Design notes: a minibinder for a DUF1869 domain-containing protein

The target was a DUF1869 domain-containing protein from Enterobacteriaceae, and the sequence used may be only one domain of it. The binder was a minibinder of 92 residues, built from helices and strands.

Target sequence: MEHKNIGYELKIHSQDDLQGIVEHSLDLQGLCSYDIVNNLIHYLTKNSENVKNTVLTIINCSNGISIVRDYQCLNILKDKTFLIEEIKVIANIILGYEEAEETFLHD

Starting binder sequence: SLMKRLIRRLGRALLAVVISELTEDQRKYILNNKKAFLELLDVLEKVAEKHIKILPDGTAEVKATFDVPIPSEDGEVTIQTFYARVRARVGQ

Backbone model:
């Protein structure tokens, strides 16, 4: 409960799959850990239907800012290499925001 | 106000997206030039203000394609187009 304001949350969901999947890590590198990525792939592969309008979101729990990436369909994320690359793209954006915020606060 | 705070946060999120897509030379220039950095942030806060939507769960979102004037060391300004989808929650 007190930990809800720390770390990073990763969500994959679509409008037709309200359940989605949620993972959490204390640092951004952990979102690409073998355990988390395997959980994501297992969940995605269990869903046989190629649901359209899939969304990957990573949330910085400490500031509530999230970066969202849209995909035409769920199946594109079932490729482990592509999924990892997409998580890294978003993580780099979040790191850039944190660096920019730090630069601004040093004023 | 709450709305101005959300716009400011979304502008900073848009800034992160934009910076992540720039070339290394453009990024270095902007991150080492406070005036260029703040002018870019001001542009992106205006983008956020124009496109902000409050979602049913109360979070604010910008989902938009927009043009940004990107300065460079040689003094030229290039208009670049970006797509971003960013969200900010209340109470942060």
């Amino acid at each position: 409960m007190e930990h809800k304001n720390i770390g990073y949350e990763l969500k994959i969901h679509s409008q037709d799959d309200l359940q989605g999947i949620v993972e959490h890590s204390l640092d951004l590198q952990g979102l690409c850990s073998y355990d988390i990525v395997n959980n994501l792939i297992h969940y995605l592969t269990k869903n046989s239907e190629n649901v359209k309008n899939t969304v990957l979101t990573i949330i910085n729990c400490s500031n509530g800012i999230s970066i969202v990436r849209d995909y035409q369909c769920l199946n594109i994320l079932k490729d482990k290499t592509f999924l990892i690359e997409e998580i890294k793209v978003i993580a780099n954006i979040i790191l850039g925001y944190e660096e920019a915020e730090e630069t601004f606060l040093h004023d | 106000s709450l709305m101005k705070r959300l716009i400011r946060r979304l502008g900073r999120a848009l800034l992160a997206v934009v910076i992540s897509e720039l070339t290394e030379d453009q990024r270095k220039y902007i991150l080492n030039n406070k005036k260029a950095f703040l002018e870019l942030l001001d542009v992106l806060e205006k983008v956020a203000e124009k496109h902000i939507k409050i979602l049913p769960d109360g979070t604010a979102e910008v989902k938009a394609t927009f043009d940004v004037p990107i300065p460079s060391e040689d003094g030229e300004v290039t208009i670049q187009t970006f797509y971003a989808r960013v969200r900010a929650r209340v109470g942060q």

The site on the target had three parts. One was a helical face with N92, I93, G96, Y97, A100, E101 and F104, running into L105. The second was a strand from G64 to V68 and on to D70, with V55 beside it. The third was the loop C61, S62 and N63. Most of this surface was greasy or aromatic, with acidic groups at E101, D70 and nearby D107. The binder laid its helices 1 and 3 against the target's helical face, and its strand 3 ran along the target strand, pairing backbone to backbone. Structures and effects alike were computed, not measured: each effect came from comparing the interface scores that a structure prediction model gave before and after a change. The starting design was the first template.

Step 1 joined L15F and R87T. The template's L15, in helix 1, had no steady contact with the target. Its R87, in strand 3, shared a backbone H-bond with S66 and laid its side chain over V68. Our model estimated that L15F + R87T diminished binding, so the template stayed. F15 still found no steady contact. T87 kept the backbone bond and added a side-chain H-bond to S66, but lost V68, and the binder's Q92 came away from N63 and G64. Threonine is probably too short to replace the cover over V68.

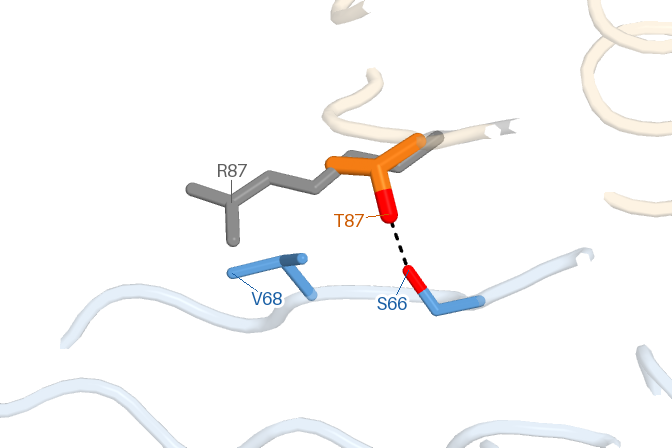
Close-up of R87T, with the old side chain in gray, the new one in orange and the target's S66 and V68 in blue. Only one of the repeated predictions is pictured each time, with dashes for its possible hydrogen bonds; only those that persist from model to model count as bonds in the text.

Step 2 joined R9Y and K34R. R9, in helix 1, made a side-chain H-bond to the backbone of N63 and rested on I65. K34, in helix 3, formed a salt bridge with the target's D107. Variant R9Y + K34R is annotated as affinity-lowering by the model, and the template was kept. Y9 only grazed I65, and R34 leaned on F104 instead of pairing with D107. The likely cost was polar: two anchoring interactions went, though the pair cannot be split.

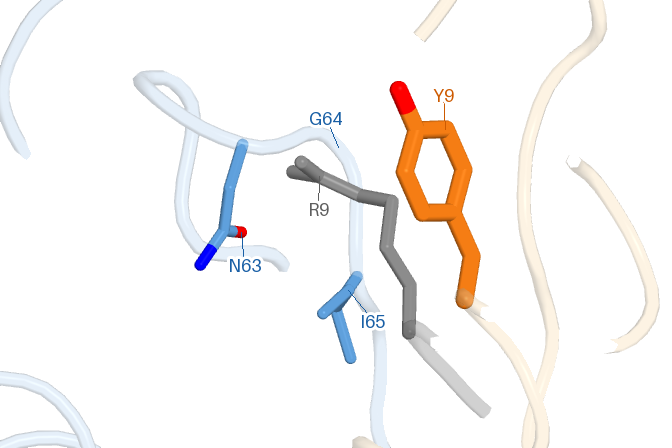
Close-up of R9Y near the target's N63, G64 and I65.

Step 3 was R89H alone. R89 sat in the loop after strand 3, where its backbone bonded to that of G64 and its side chain lay against the same glycine. In the event of R89H, affinity for the target will probably decrease, and the template did not move. H89 kept both contacts with G64. What disappeared was the H-bond from the binder's R9 to the backbone of N63, which may account for the drop, although position 89 itself gives no clear reason.

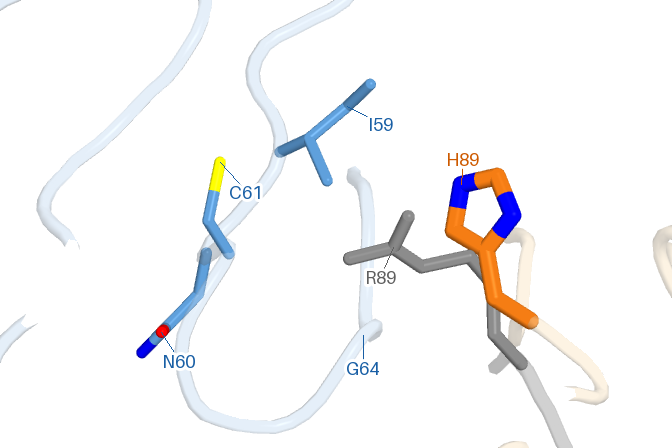
Close-up of R89H, with the target's I59, N60, C61 and G64.

Step 4 was R87Q alone, at the strand position that bonded with S66 and covered V68. What is modeled in this case is R87Q, and it appears to impair binding to the target; the template held. Q87 kept both the backbone bond and the contact with V68. The losses were nearby, where the binder's R89 came off G64 and Q92 came off N63. Those looser neighbors are a possible cause.

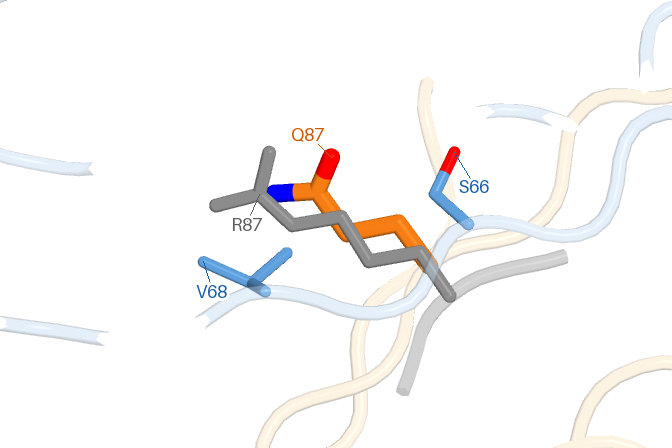
Close-up of R87Q beside the target's S66 and V68.

Step 5 joined R9N and R87I. R9 held the backbone of N63 and touched I65, while R87 held S66 and V68. Our model estimated that R9N + R87I diminished binding, and the template remained. N9 kept I65 but lost N63, and I87 made only light contact with G64, I65 and S66. Backbone pairing suffered at two points, at I87 and at R85 opposite V68, and Y83 lost its H-bond to D70. A loosened strand pairing is the likeliest reason, but neither change can be blamed alone.

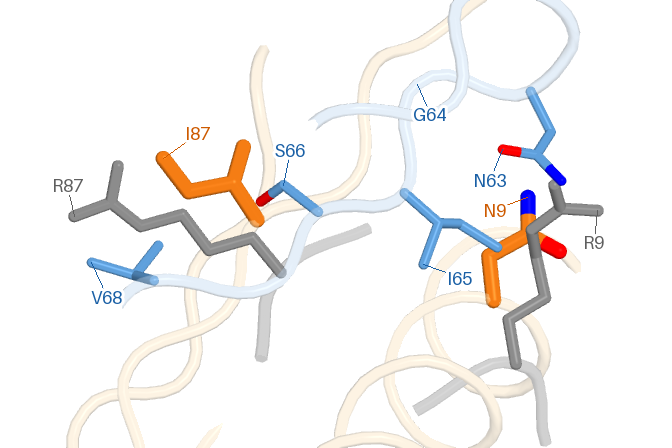
Close-up of R87I and R9N, with the target's N63, G64, I65, S66 and V68.

Step 6 was A88F. A88, in strand 3, was a small residue that brushed G64 and I65. Variant A88F is annotated as affinity-preserving, so the template was not replaced. F88 did settle onto G64 and I65. Meanwhile the binder's R9 left N63 and I65 for a salt bridge with E101, and R89 lost G64. The bulky ring probably gained about as much contact as it displaced.

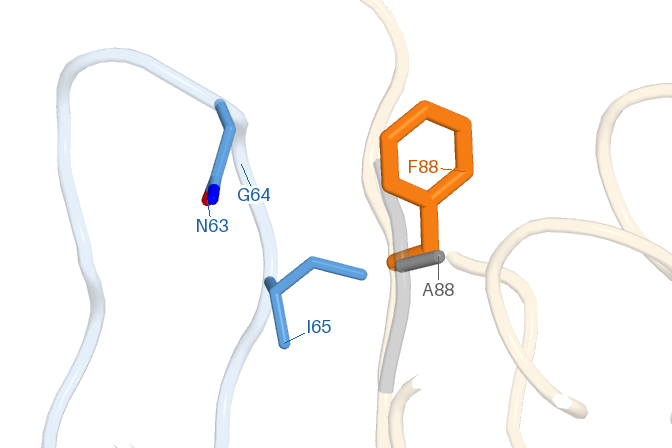
Close-up of A88F over the target's N63, G64 and I65.

Step 7 joined L38F and R87Q. L38, in helix 3, had no steady contact with the target, and R87 was bonded to S66 and lying on V68. In the event of L38F + R87Q, affinity for the target will probably increase, and by a large margin. Both changes were carried forward, so the template now had F38 and Q87. F38 lay against F104 and L105, R12 also reached L105, and Q87 kept S66 and V68, while R9 let go of I65. Since R87Q alone had been predicted to hurt, the new aromatic contact is the likelier source of the gain, but L38F was never tried by itself.

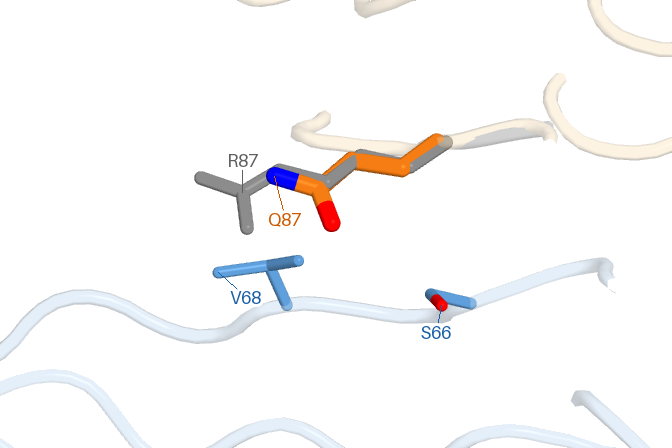
Close-up of R87Q, with the target's S66 and V68.

Step 8 joined R9Y and R85W. R9 still bonded to the backbone of N63. R85, in the middle of strand 3, paired with V68 through its backbone, covered V68 and formed a salt bridge with D70. What is modeled in this case is R9Y + R85W, and it appears to impair binding to the target severely; the template stayed. W85 kept the backbone bond and spread over V55, V68 and D70, while Y9 only grazed I65. Tryptophan has no charge to offer D70, and Y83 lost its H-bond there too, so D70 was probably left poorly satisfied.

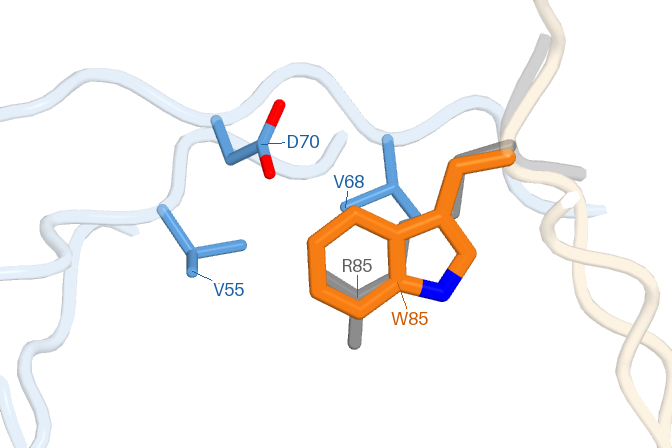
Close-up of R85W, with the target's V55, V68 and D70.

Step 9 joined F38Q and A88S. F38 rested on F104 and L105, and A88 brushed G64 and I65. Our model estimated that F38Q + A88S diminished binding, and the template was kept. Q38 had no steady contact, while S88 touched what A88 had touched. The polar glutamine probably suits the greasy F104 and L105 poorly, though the two changes came together.

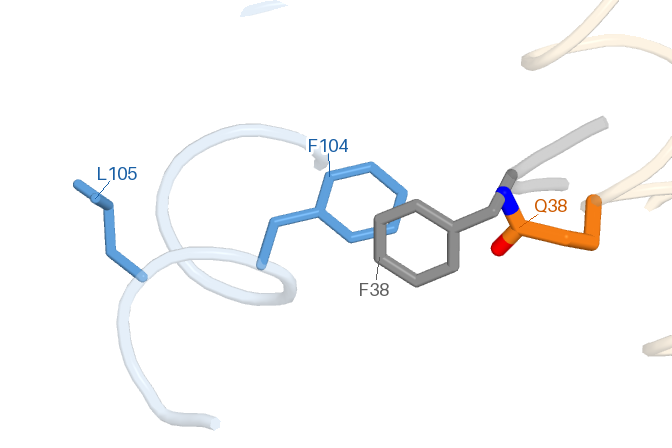
Close-up of F38Q near the target's F104 and L105.

Step 10 was F38I, at the same helix 3 position facing F104 and L105. Variant F38I is annotated as strongly affinity-lowering, and the template stood. I38 made only slight contact with L105 and none with F104. The binder's L31 and L41 picked up A100 and L105, but R9 lost the backbone of N63. Isoleucine is greasy but has no flat ring, which may be what F104 favors.

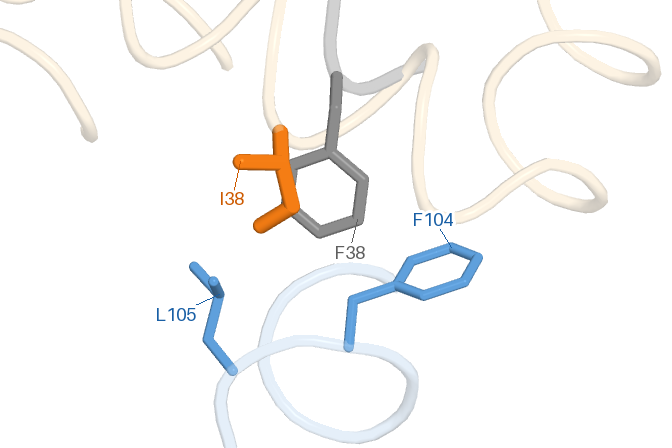
Close-up of F38I, with the target's F104 and L105.

Step 11 was Q87S. Q87 bonded to the backbone of S66 and lay on V68. In the event of Q87S, affinity for the target will probably decrease sharply, and the template was unchanged. S87 kept the backbone bond and added a side-chain H-bond to S66, but no longer covered V68. As with threonine in step 1, the side chain is probably too short.

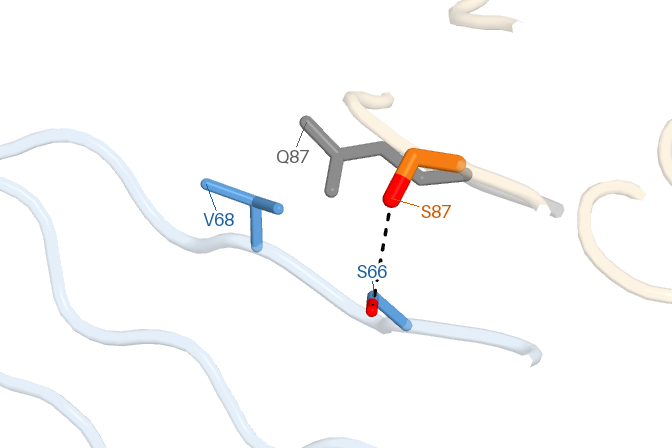
Close-up of Q87S beside the target's S66 and V68.

Step 12 was F38H, again at the position touching F104 and L105. What is modeled in this case is F38H, and it appears to leave binding to the target essentially unaffected; the template was retained. H38 stayed against F104 but gave up L105, while R9 regained I65. Histidine is also a flat aromatic, which probably explains why it held where isoleucine did not.

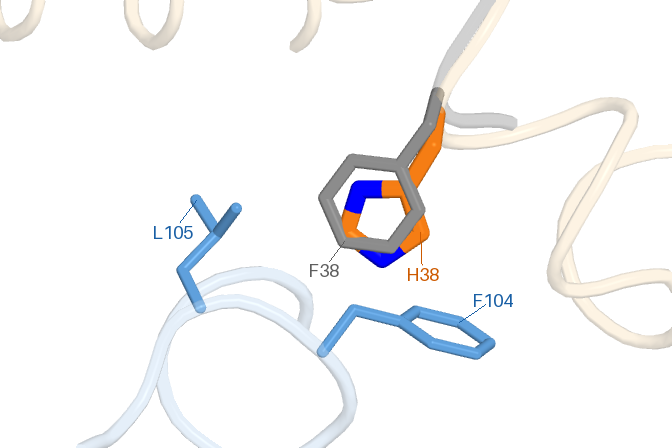
Close-up of F38H, with the target's F104 and L105.

Step 13 was R89P. R89 bonded backbone to backbone with G64 and covered it. Our model estimated that R89P diminished binding, so the template stayed. P89 still touched G64, but the backbone H-bond was gone, and R9's new contact with I65 did not make up for it. Proline's ring limits backbone H-bonding, the likely reason for the loss.

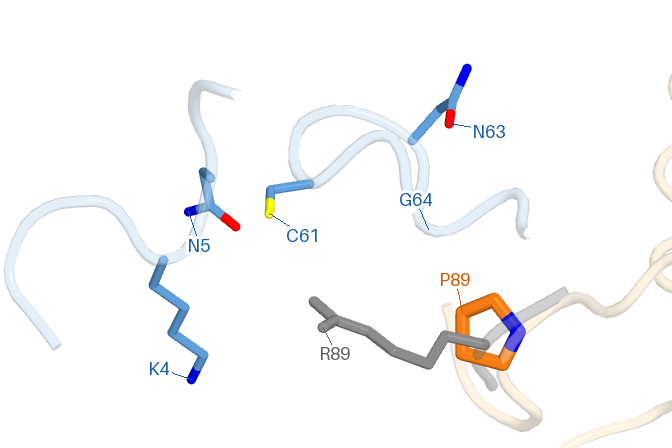
Close-up of R89P, with the target's K4, N5, C61, N63 and G64.

Step 14 joined Y83K and Q87Y, both in strand 3. Y83 gave a side-chain H-bond to D70, and Q87 held S66 and V68. Variant Y83K + Q87Y is annotated as strongly affinity-lowering, and the template was kept. The whole binder shifted on the target. K83 found no steady contact, Y87 merely brushed G64 and S66, and helix 1 lost R9's bond to N63 and R12's contacts with Y97 and L105. Losing both strand anchors may have let the binder slide, but the pair hides which mattered more.

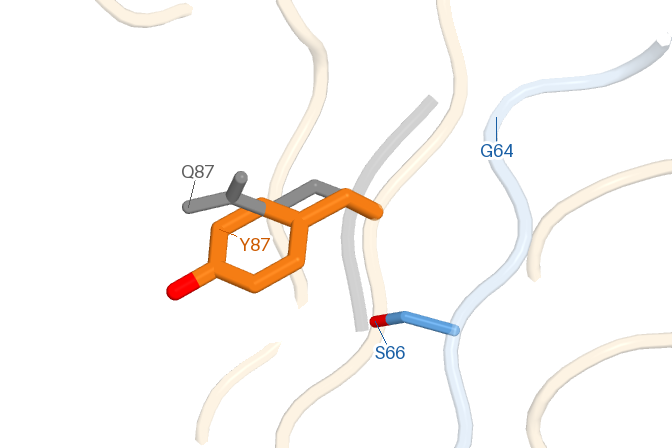
Close-up of Q87Y, the old binder laid onto the new pose, with the target's G64 and S66.

Step 15 joined A13L and R85F. A13, in helix 1, lightly touched I65 and Y97. R85 paired with V68 and formed the salt bridge with D70. In the event of A13L + R85F, affinity for the target will probably decrease, and the template remained. L13 nestled against I65 and Y97, and F85 kept the backbone bond and covered V68 and D70. The binder's K63 formed a new salt bridge with D70. Even so, an uncharged ring beside an acid is probably a poor trade for arginine.

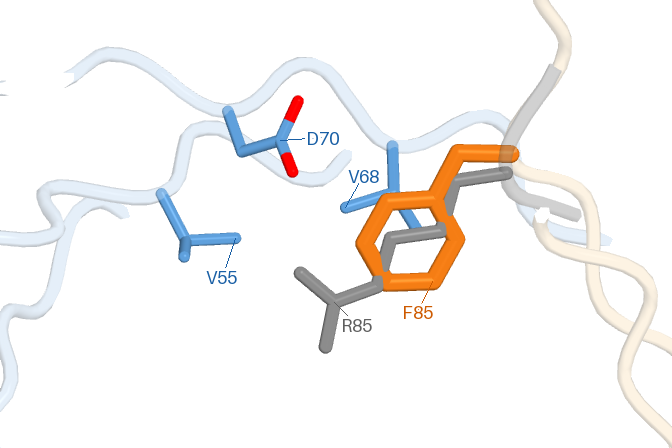
Close-up of R85F, with the target's V55, V68 and D70.

Step 16 joined Y83F and V86A. Y83 bonded to D70, and V86, also in strand 3, skimmed S66 and I67. What is modeled in this case is Y83F + V86A, and it appears to impair binding to the target heavily; the template held. F83 had no steady contact, and A86 kept only a trace of S66. Phenylalanine lacks tyrosine's hydroxyl and so cannot make the H-bond to D70, a likely part of the loss, with the smaller alanine perhaps adding to it.

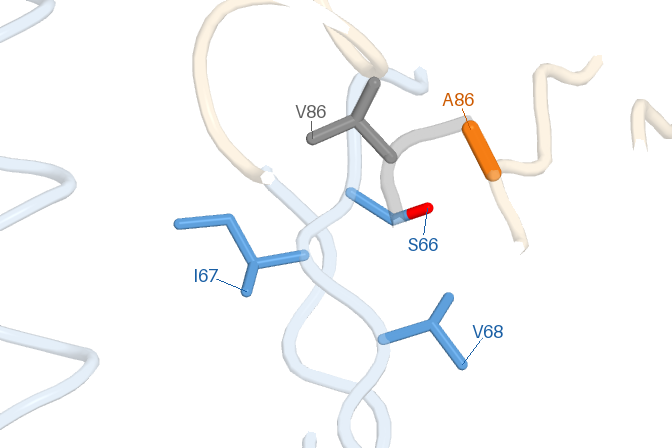
Close-up of V86A near the target's S66, I67 and V68.

Step 17 joined V86A and R89K. V86 skimmed S66 and I67, and R89 held G64 by backbone and side chain. Our model estimated that V86A + R89K greatly diminished binding, and the template was kept. The binder shifted again, and neither A86 nor K89 had steady contact. R12 lost Y97 and L105, and V17 lost I93. Lysine keeps the charge of arginine, so charge alone evidently did not hold this end in place; the contacts do not say which change set off the shift.

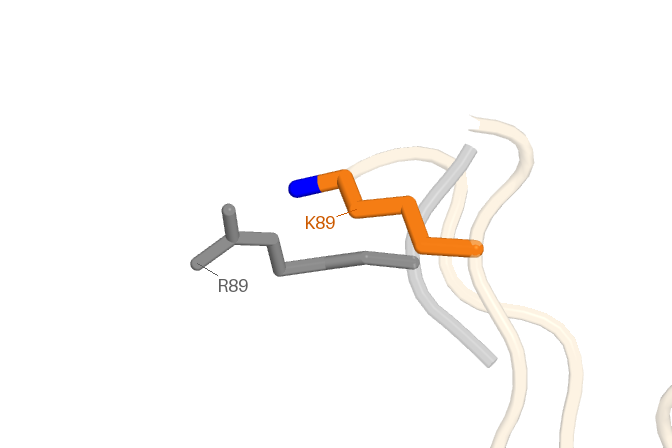
Close-up of R89K, the old binder laid onto the new pose.

Step 18 joined A16S and R89M. A16, in helix 1, sat against Y97, and R89 held G64. Variant A16S + R89M is annotated as strongly affinity-lowering, so the template stayed. S16 touched I93 and Y97 and made a side-chain H-bond to the backbone of Y97. M89 kept the backbone bond but not the contact over G64. These contacts do not explain so large a drop.

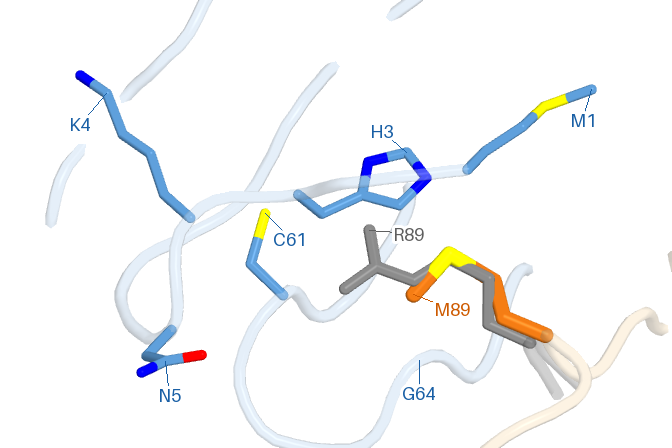
Close-up of R89M, with the target's M1, H3, K4, N5, C61 and G64.

Step 19 was R12L. R12, in helix 1, lay across Y97 and L105 and formed a salt bridge with E101. In the event of R12L, affinity for the target will probably increase, by a plain margin, and L12 was carried forward. L12 covered Y97, E101 and L105 without the salt bridge. R8 also reached L105 and V86 settled on I67, while F37 let go of L105. A greasy side chain probably suits Y97 and L105 better than a charged one, enough to outweigh the lost pairing.

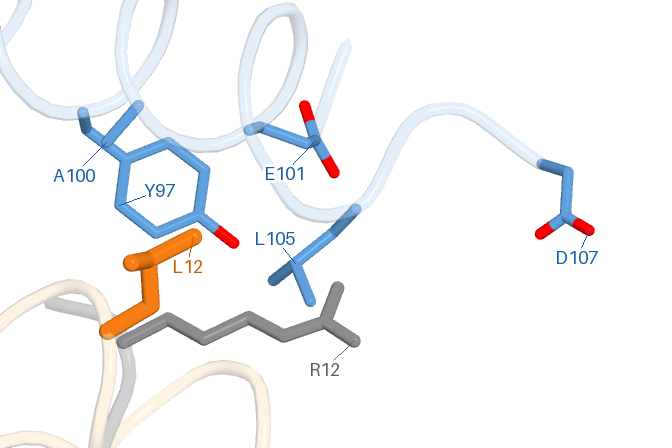
Close-up of R12L, with the target's Y97, A100, E101, L105 and D107.

The best design overall was therefore the one from step 19, with R12L, L38F and R87Q. It was predicted to bind far better than the start, with a confident modelled interface, though whether it truly binds is unknown.

Final binder sequence: SLMKRLIRRLGLALLAVVISELTEDQRKYILNNKKAFFELLDVLEKVAEKHIKILPDGTAEVKATFDVPIPSEDGEVTIQTFYARVQARVGQ

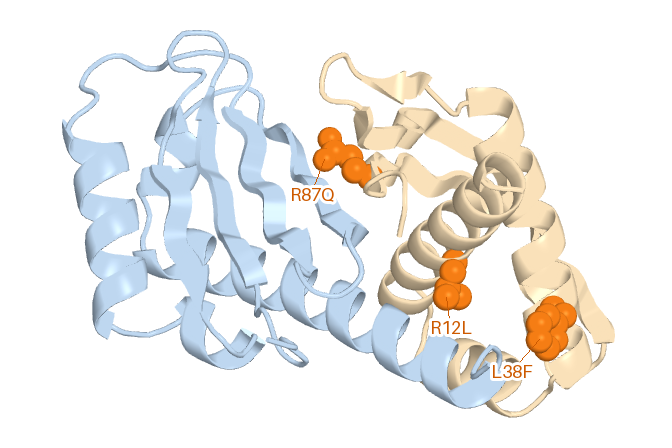
The whole final complex, target in pale blue and binder in pale orange, with the side chains that differ from the start as orange spheres.

Taken together, the predictions favor a binder that meets this target in two ways. Against the helical face, they favor greasy and aromatic side chains. Position 38 wants a flat ring near F104: phenylalanine and histidine ranked alike, isoleucine fell far behind, and glutamine also fell, though alongside A88S. Position 12 favors leucine over arginine against Y97 and L105, even at the price of a salt bridge with E101.

Along the target strand, they favor keeping the backbone pairing and the polar anchors. R85 is best left as arginine, facing D70, since both aromatic replacements ranked lower, each with a partner change. Y83 should probably keep its hydroxyl for D70, and V86 its bulk, though neither was tested alone. Position 87 needs a side chain long enough to cover V68. Glutamine served in the best design, yet it ranked below arginine when tried alone in the start, so its value may depend on F38. Serine fell far, and threonine, isoleucine and tyrosine also lost ground in paired changes.

At the edge, R89 is worth keeping by G64: histidine and proline each ranked lower alone, and lysine and methionine did so in pairs. R9, which reaches the backbone of N63, lost ground whenever it was replaced, but always with another change. What to avoid, on these predictions, is a short side chain over V68, a polar or ringless one at F104, and an uncharged one in place of the arginine facing D70.